Substitutions in a nanobody directed at a DUF2794 domain-containing protein

The nanobody covers a surface of strands, adjoining loops and nearby helical residues on its target, a DUF2794 domain-containing protein from Alphaproteobacteria. Every structure described here, and every gain, loss or lack of change in binding, is computed rather than measured.

Target sequence: MNAGASTSRIAFDRRELDDILNLYGRMVAAGEWRDYAIDFLKDKAVFSIFRRASEVPLYRIVKDPKLAARQGAYSVIAATGLILKRGHELRRVLAALEKPLRAVQ

Starting nanobody sequence: EVQLVESGGGLVQPGGSLTLSCAASGSISSILAMAWYRQAPGKKRELVAGINDDGDPEYMDSVKGRFTISRDNAKNSVYLQMNSLRAEDTAVYYCAAAHANEPPKIYWGQGTLVTVSS

In silico complex, binder last:
């Protein structure tokens, strides 16, 4: 896991990925999201959420360990680049993407 | 539904200062973040500064140290203090609000023109 710097990547761990994919599955079932991509980069891990694979992502869920001592390692970023939520706990950051209520009509 | 009304744009000399204001009304409790974007003629709209409901600011690199975004929850308003203005800051500035529940839902204001010229 701790190979040299040139081969090291930032990844979501098993618990983090489970939390993201549980949310993702609920949102797919609700018809909101259709595709995803995961990127493990030198400095961060990114989970990208798409309505259609050929479009820009609707959201990106980012883990950046360099920010852990500041505003927190986790963030959710909108398609326009705006950070919607940042924090130290992934579950609280993911809550920004949850539907609070559905209209029953 | 969120309505955004910008004000404070105008003509200013290089090195000058200007404060933009944006008042939000409607379903404001659902807003996760507010931001200022700008668009110069012939260019794409770009994020200048954003602030989330926790008050955590973010800035594009070229404005760091010169611009300050702030939020006044009592007035449901967001402000952009722009100092040390440059010709390259000339643009229409748009207030934006991101809604928690409906991707990709961004509400936009009408825009306010900032011109930096001698």

Numbering is sequential along each chain and follows no antibody scheme. Each mutant is made from, and compared with, the best design so far, called the reference.

Engineered into the starting nanobody, p.Leu32Val/p.Ala33Trp is predicted to loosen binding. In the reference, both CDR1 residues rest against target Leu84, and Ala33 also meets target Leu82. The mutant cannot be placed reliably on the target. Tryptophan may be too large for this spot, but its effect cannot be separated from that of shortening Leu32.

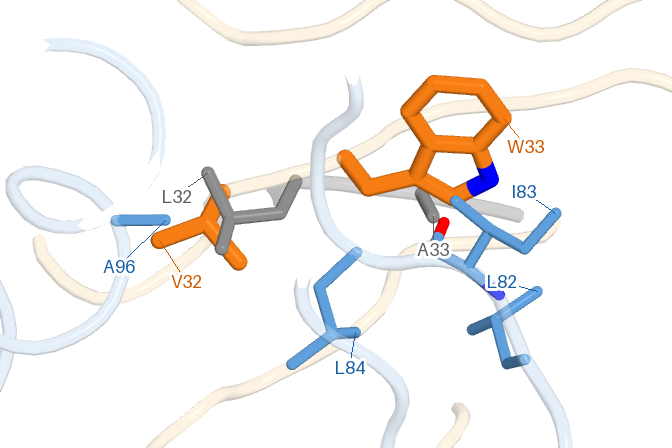
Binder p.Leu32Val/p.Ala33Trp is shown with old side chains in gray, new ones in orange, and target Leu82, Ile83, Leu84 and Ala96 in blue. Throughout, dashed lines are the polar contacts of just the one model drawn; the discussion ignores those that don't recur across predictions.

The expectation is that p.Asp54Lys weakens binding. Asp54, in CDR2, forms a salt bridge with target Lys85. The mutant's binding geometry is uncertain, but reversing the charge would plausibly turn that attraction into repulsion between two lysines.

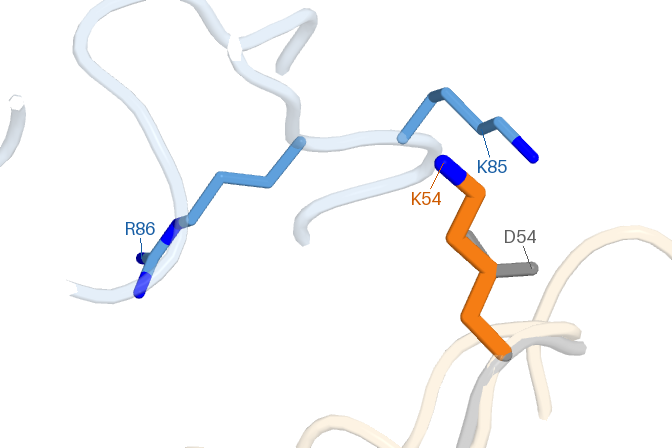
Binder p.Asp54Lys is overlaid on the reference pose beside target Lys85 and Arg86.

If p.Glu58Tyr were made, predicted binding would be compromised. Glu58 of CDR2 lies against target Ile83, and no dependable arrangement emerges with tyrosine there. A rigid aromatic ring may be harder to accommodate than the flexible glutamate.

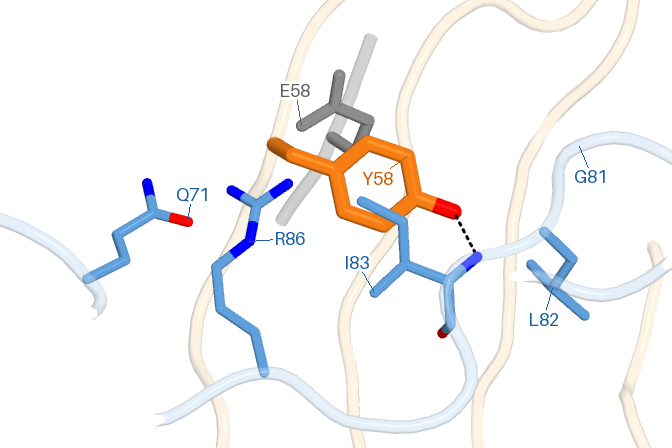
Binder p.Glu58Tyr appears with target Gln71, Gly81, Leu82, Ile83 and Arg86.

According to the structural model, p.Asp54Phe decreases binding. Phenylalanine cannot reproduce the salt bridge to target Lys85, and its own contacts are unresolved. Since a neutral and a positive replacement both fare worse, loss of the carboxylate is the simplest shared explanation.

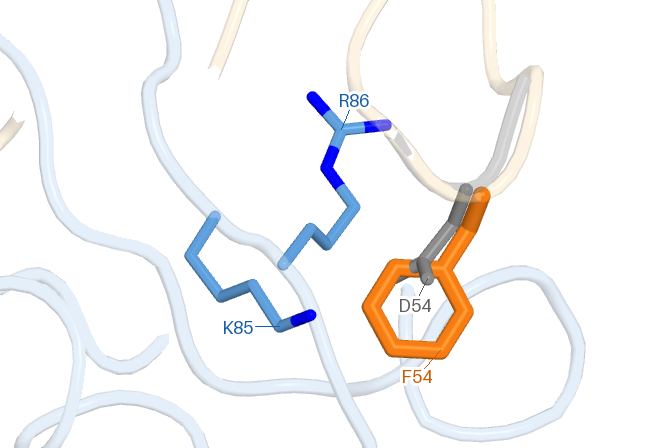
Binder p.Asp54Phe is overlaid on the reference pose near target Lys85 and Arg86.

If p.Ala100Thr is applied, binding is expected to stay flat. Alanine and threonine alike only graze target Ala96 from this CDR3 position, which suggests a peripheral role. Nearby, binder Pro104 loses contact with target Leu58 at no evident cost. The substitution is not kept.

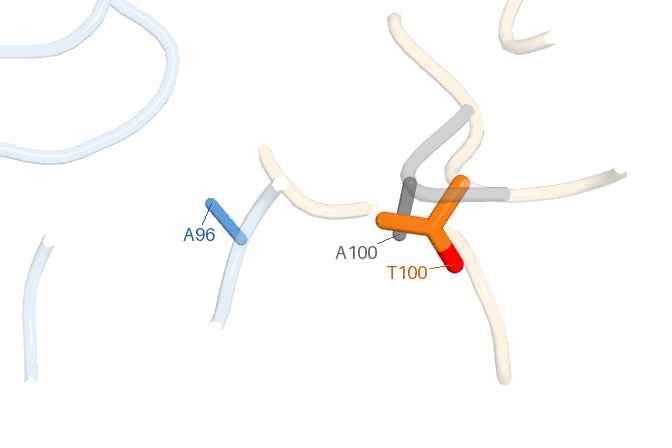
Binder p.Ala100Thr is shown next to target Ala96.

For p.Glu58Val, the computed verdict is a loss. Valine might seem a natural partner for target Ile83, which the glutamate touches, yet the mutant has no well-defined placement. Hydrophobicity alone does not appear to suit this position.

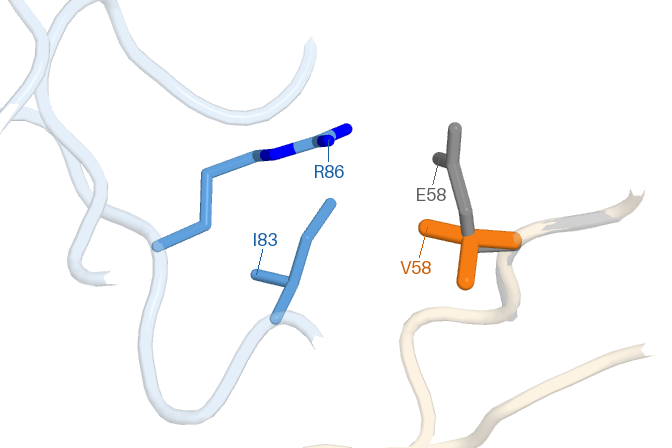
Binder p.Glu58Val is overlaid on the reference pose with target Ile83 and Arg86.

Engineered into the reference, p.Asn101Val is predicted to preserve binding. Asn101 of CDR3 touches target Pro100, whereas valine finds no lasting partner, and binder Pro104 picks up target Tyr59. These changes may be minor or may cancel, and the starting design remains the reference.

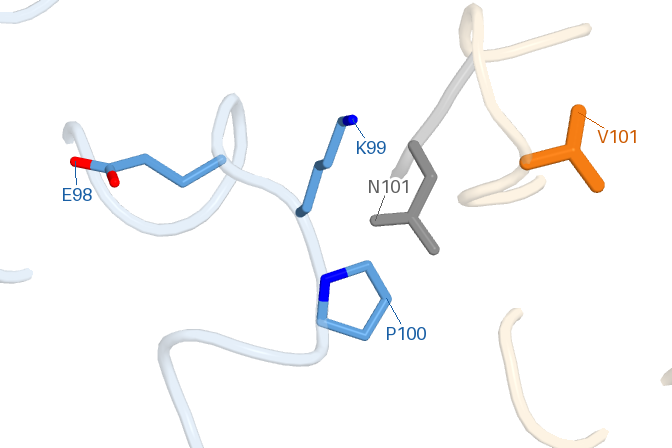
Binder p.Asn101Val appears with target Glu98, Lys99 and Pro100.

The expectation is that p.Glu58Asn strengthens binding. Asparagine keeps the contact with target Ile83 using a shorter, uncharged side chain that, unlike valine, is polar. Elsewhere, binder Pro104 gains target Tyr59, while binder Leu47 and Asn101 lose target Leu82 and Pro100, respectively. Binder Glu102 also comes up against target Glu32, bringing like charges together. These mixed changes do not clearly explain the gain. This mutant becomes the reference.

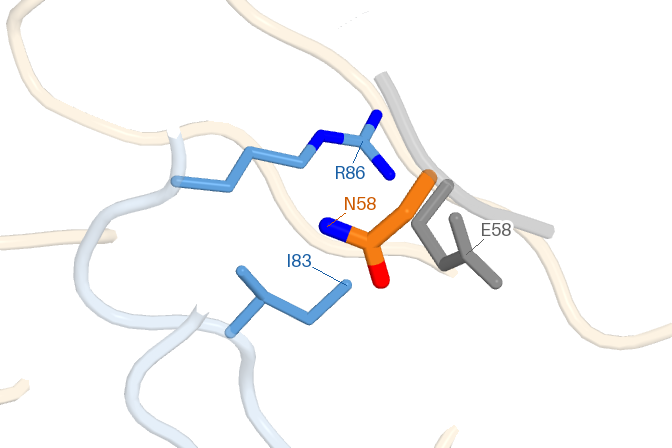
Binder p.Glu58Asn is shown with target Ile83 and Arg86.

If p.Ala33Asn were made, predicted binding would be severely compromised. The alanine methyl group sits against target Leu82 and Leu84, and the mutant yields no trustworthy complex. A larger, polar amide probably fits poorly against two leucines, whose side chains offer no hydrogen bonds. Limited room would also agree with the earlier mutant carrying tryptophan here.

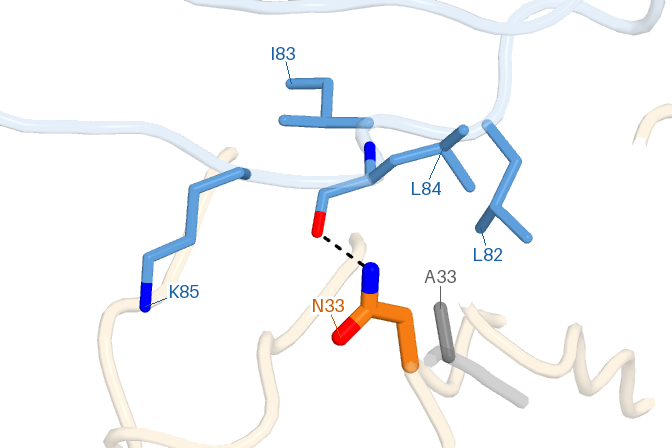
Binder p.Ala33Asn appears with target Leu82, Ile83, Leu84 and Lys85.

According to the structural model, p.Glu102Trp decreases binding. The substitution removes the CDR3 negative charge beside target Glu32, but leaves the nanobody's position in doubt. Any relief from repulsion is apparently outweighed, perhaps by the difficulty of fitting a broad indole ring.

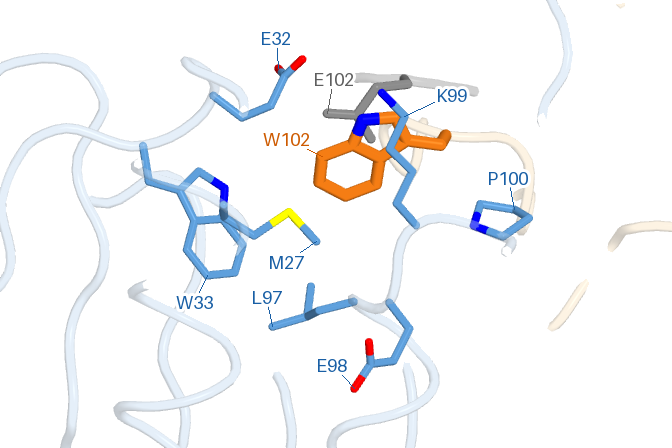
Binder p.Glu102Trp is shown among target residues including Met27, Glu32, Leu97 and Glu98.

If p.Ala35Ile is applied, binding is expected to fall sharply. Ala35 of CDR1 contacts target Leu82, and no reliable contacts can be assigned to its replacement. Both side chains are nonpolar, so the likely problem is the bulk and branching of isoleucine.

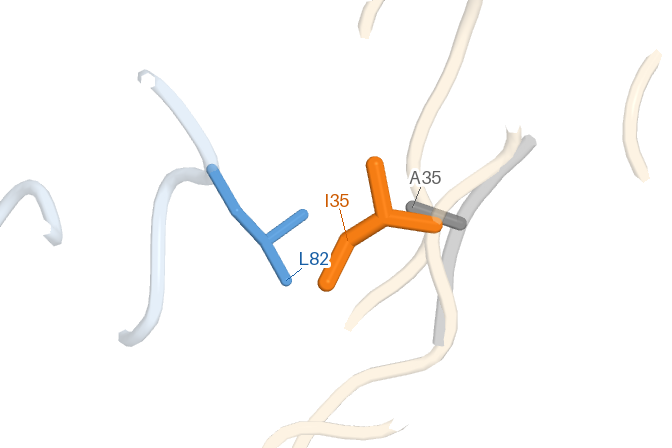
Binder p.Ala35Ile is overlaid on the reference pose beside target Leu82.

For p.Asn52Thr/p.Glu102Arg, the computed verdict is a gain. In CDR2, Asn52 only brushes target Ile83, Leu84 and Lys85, whereas threonine settles against Ile83. Binder Arg102 keeps the contact with target Glu32, now with a complementary charge, and reaches target Met27. Binder Leu47 also regains target Leu82. Both charge matching and closer packing could contribute, and neither substitution is tested alone. The pair is carried forward.

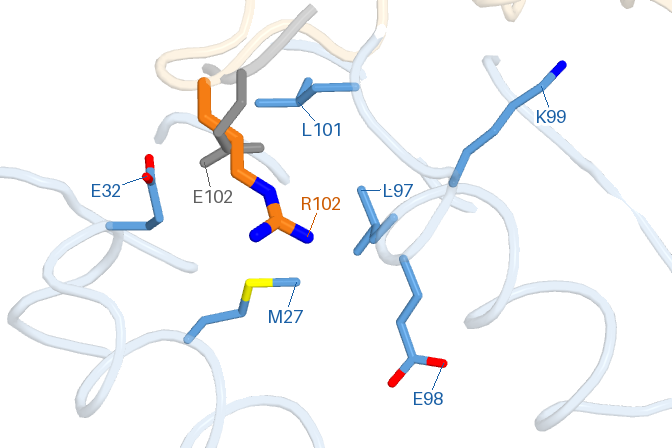
Binder p.Glu102Arg is shown among target residues including Met27, Glu32, Leu97 and Glu98.

Engineered into this new reference, p.Ile106Thr is predicted to leave binding much as it is. Threonine at this CDR3 position makes fuller contact with target Thr80 than isoleucine does, and binder Thr52 extends to target Leu84. The added contacts bring no clear benefit, so Ile106 stays.

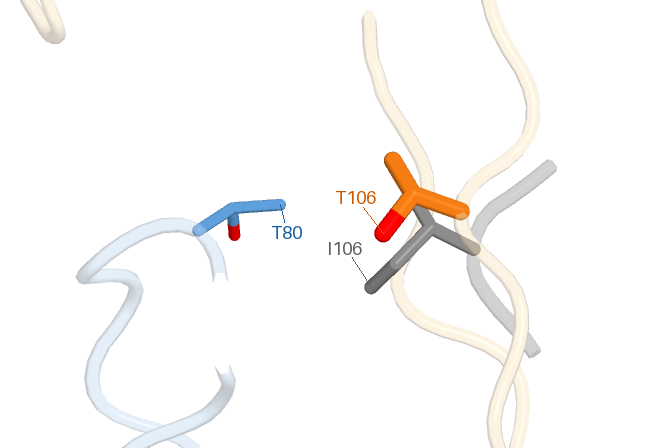
Binder p.Ile106Thr appears beside target Thr80.

The expectation is that p.Ser30Ile/p.Asn58Leu greatly weakens binding. In the reference, Ser30 of CDR1 skims target Lys99, Pro100 and Leu101, while binder Asn58 contacts target Ile83. The mutant cannot be positioned with confidence. Either polar-to-hydrophobic exchange could be responsible, although a penalty for leucine would fit the results for valine and tyrosine at position 58.

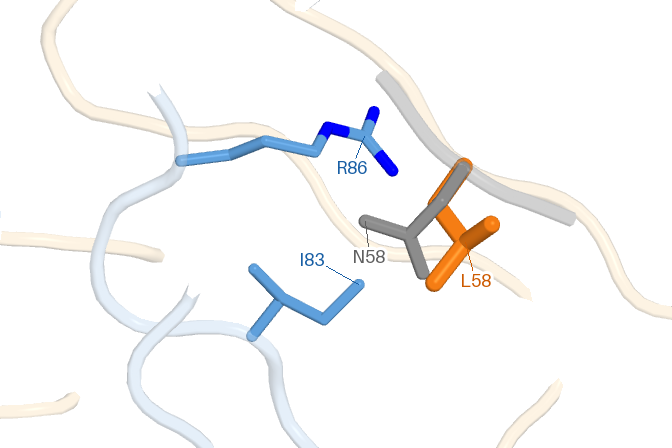
Binder p.Asn58Leu is shown with target Ile83 and Arg86.

If p.Asp56Gln/p.Arg102Trp were made, predicted binding would be compromised. Asp56 of CDR2 forms a salt bridge with target Arg86, whereas glutamine touches target Gln71 instead. Tryptophan retains target Met27 and Glu32 and adds Glu98, Lys99 and Pro100. The nanobody shifts, losing the salt bridge from its Asp54 to target Lys85 and the backbone hydrogen bond between its Pro57 and target Arg86. Binder Asp53 switches its salt bridge from target Lys99 to Lys85. Wider packing seems not to repay the disrupted polar contacts, though the two substitutions' shares are unknown.

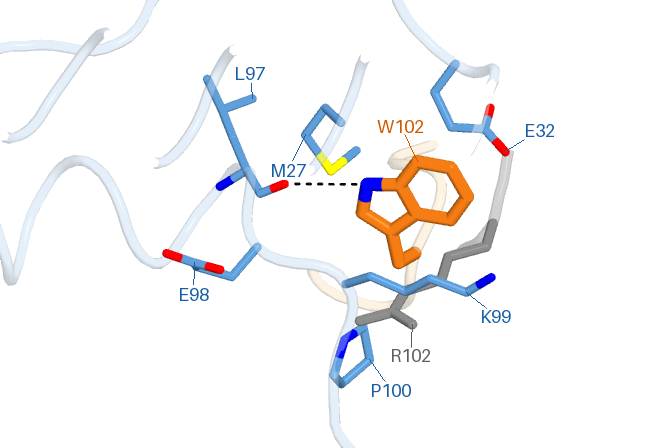
Binder p.Arg102Trp is shown with the reference overlaid on the new pose, near target Met27, Glu32 and Leu97 through Pro100.

According to the structural model, p.Pro104Ile increases binding. Pro104 of CDR3 lies against target Leu58 and Tyr59. Isoleucine contacts target Tyr59 and Leu84 and forms a backbone hydrogen bond with Tyr59, plausibly because it has the amide hydrogen that proline lacks. Binder Arg102 now forms a salt bridge with target Glu32, binder Tyr37 gains a hydrogen bond to the backbone of target Thr80, and binder Asp56 meets target Gln71. Binder Leu47 loses target Leu82. This mutant becomes the reference.

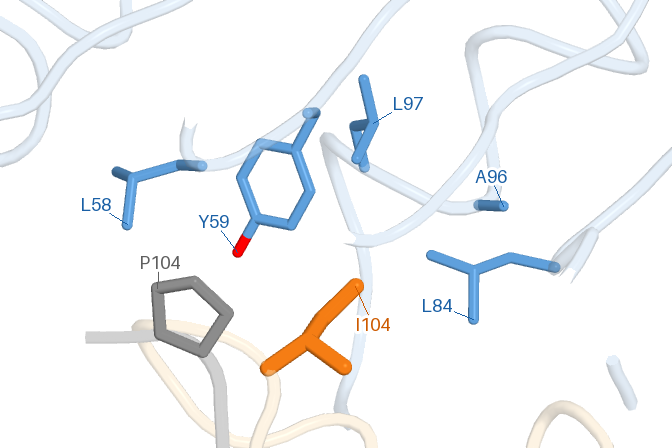
Binder p.Pro104Ile appears with target Leu58, Tyr59, Leu84, Ala96 and Leu97.

If p.Asn101Thr is applied, binding is expected to stay flat. Binder Asn101 has no consistent partner in this reference, and threonine makes only glancing contact with target Pro100. As with valine, the position seems to matter little, and asparagine is retained.

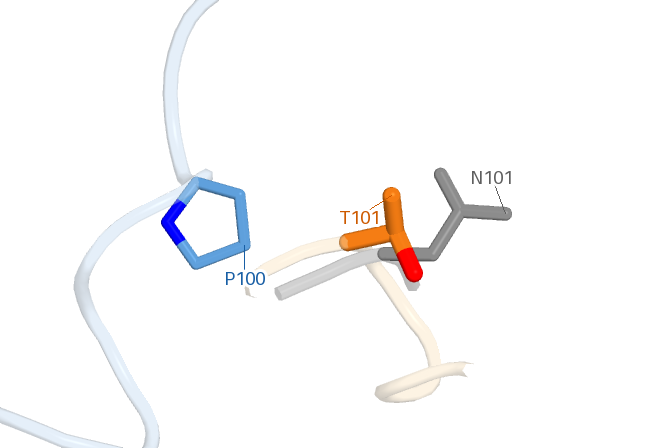
Binder p.Asn101Thr is shown near target Pro100.

The best design in the series carries p.Asn52Thr/p.Glu58Asn/p.Glu102Arg/p.Pro104Ile. Its predicted binding ranks far above that of the starting nanobody, and its interface is modelled with moderate confidence.

Final nanobody sequence: EVQLVESGGGLVQPGGSLTLSCAASGSISSILAMAWYRQAPGKKRELVAGITDDGDPNYMDSVKGRFTISRDNAKNSVYLQMNSLRAEDTAVYYCAAAHANRPIKIYWGQGTLVTVSS

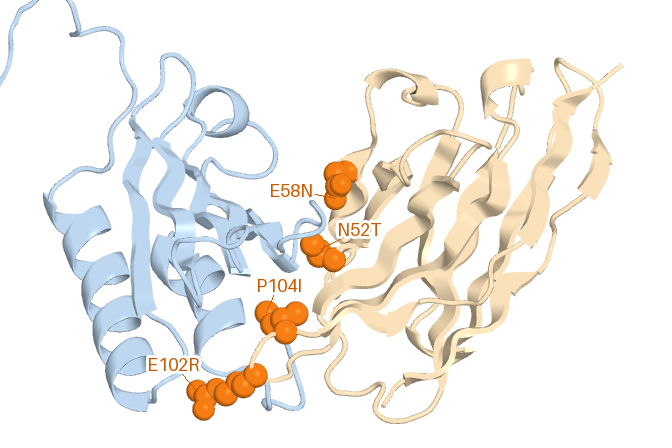
The whole final complex is shown with the target in pale blue, the binder in pale orange, and side chains that differ from the start as orange spheres.

The predictions favor a binder that covers the target's hydrophobic Leu82, Ile83 and Leu84 mainly with compact side chains: alanines at 33 and 35 against Leu82, and small polar residues, Thr52 and Asn58, against Ile83. At binder position 104 they prefer isoleucine, which reaches target Leu84 and bonds through the backbone to target Tyr59. Framework Tyr37 and Leu47, neither varied here, engage target Thr80 and Gly81. Around this center, the favored charges are complementary, with binder Asp54, Asp56 and Arg102 facing target Lys85, Arg86 and Glu32, although only the Asp54 pairing is tested in isolation.

The predictions disfavor larger residues at binder positions 33 and 35, hydrophobic or aromatic residues at 58, loss of the acid at 54, and tryptophan at 102. The substitutions tried at 100, 101 and 106 make little computed difference.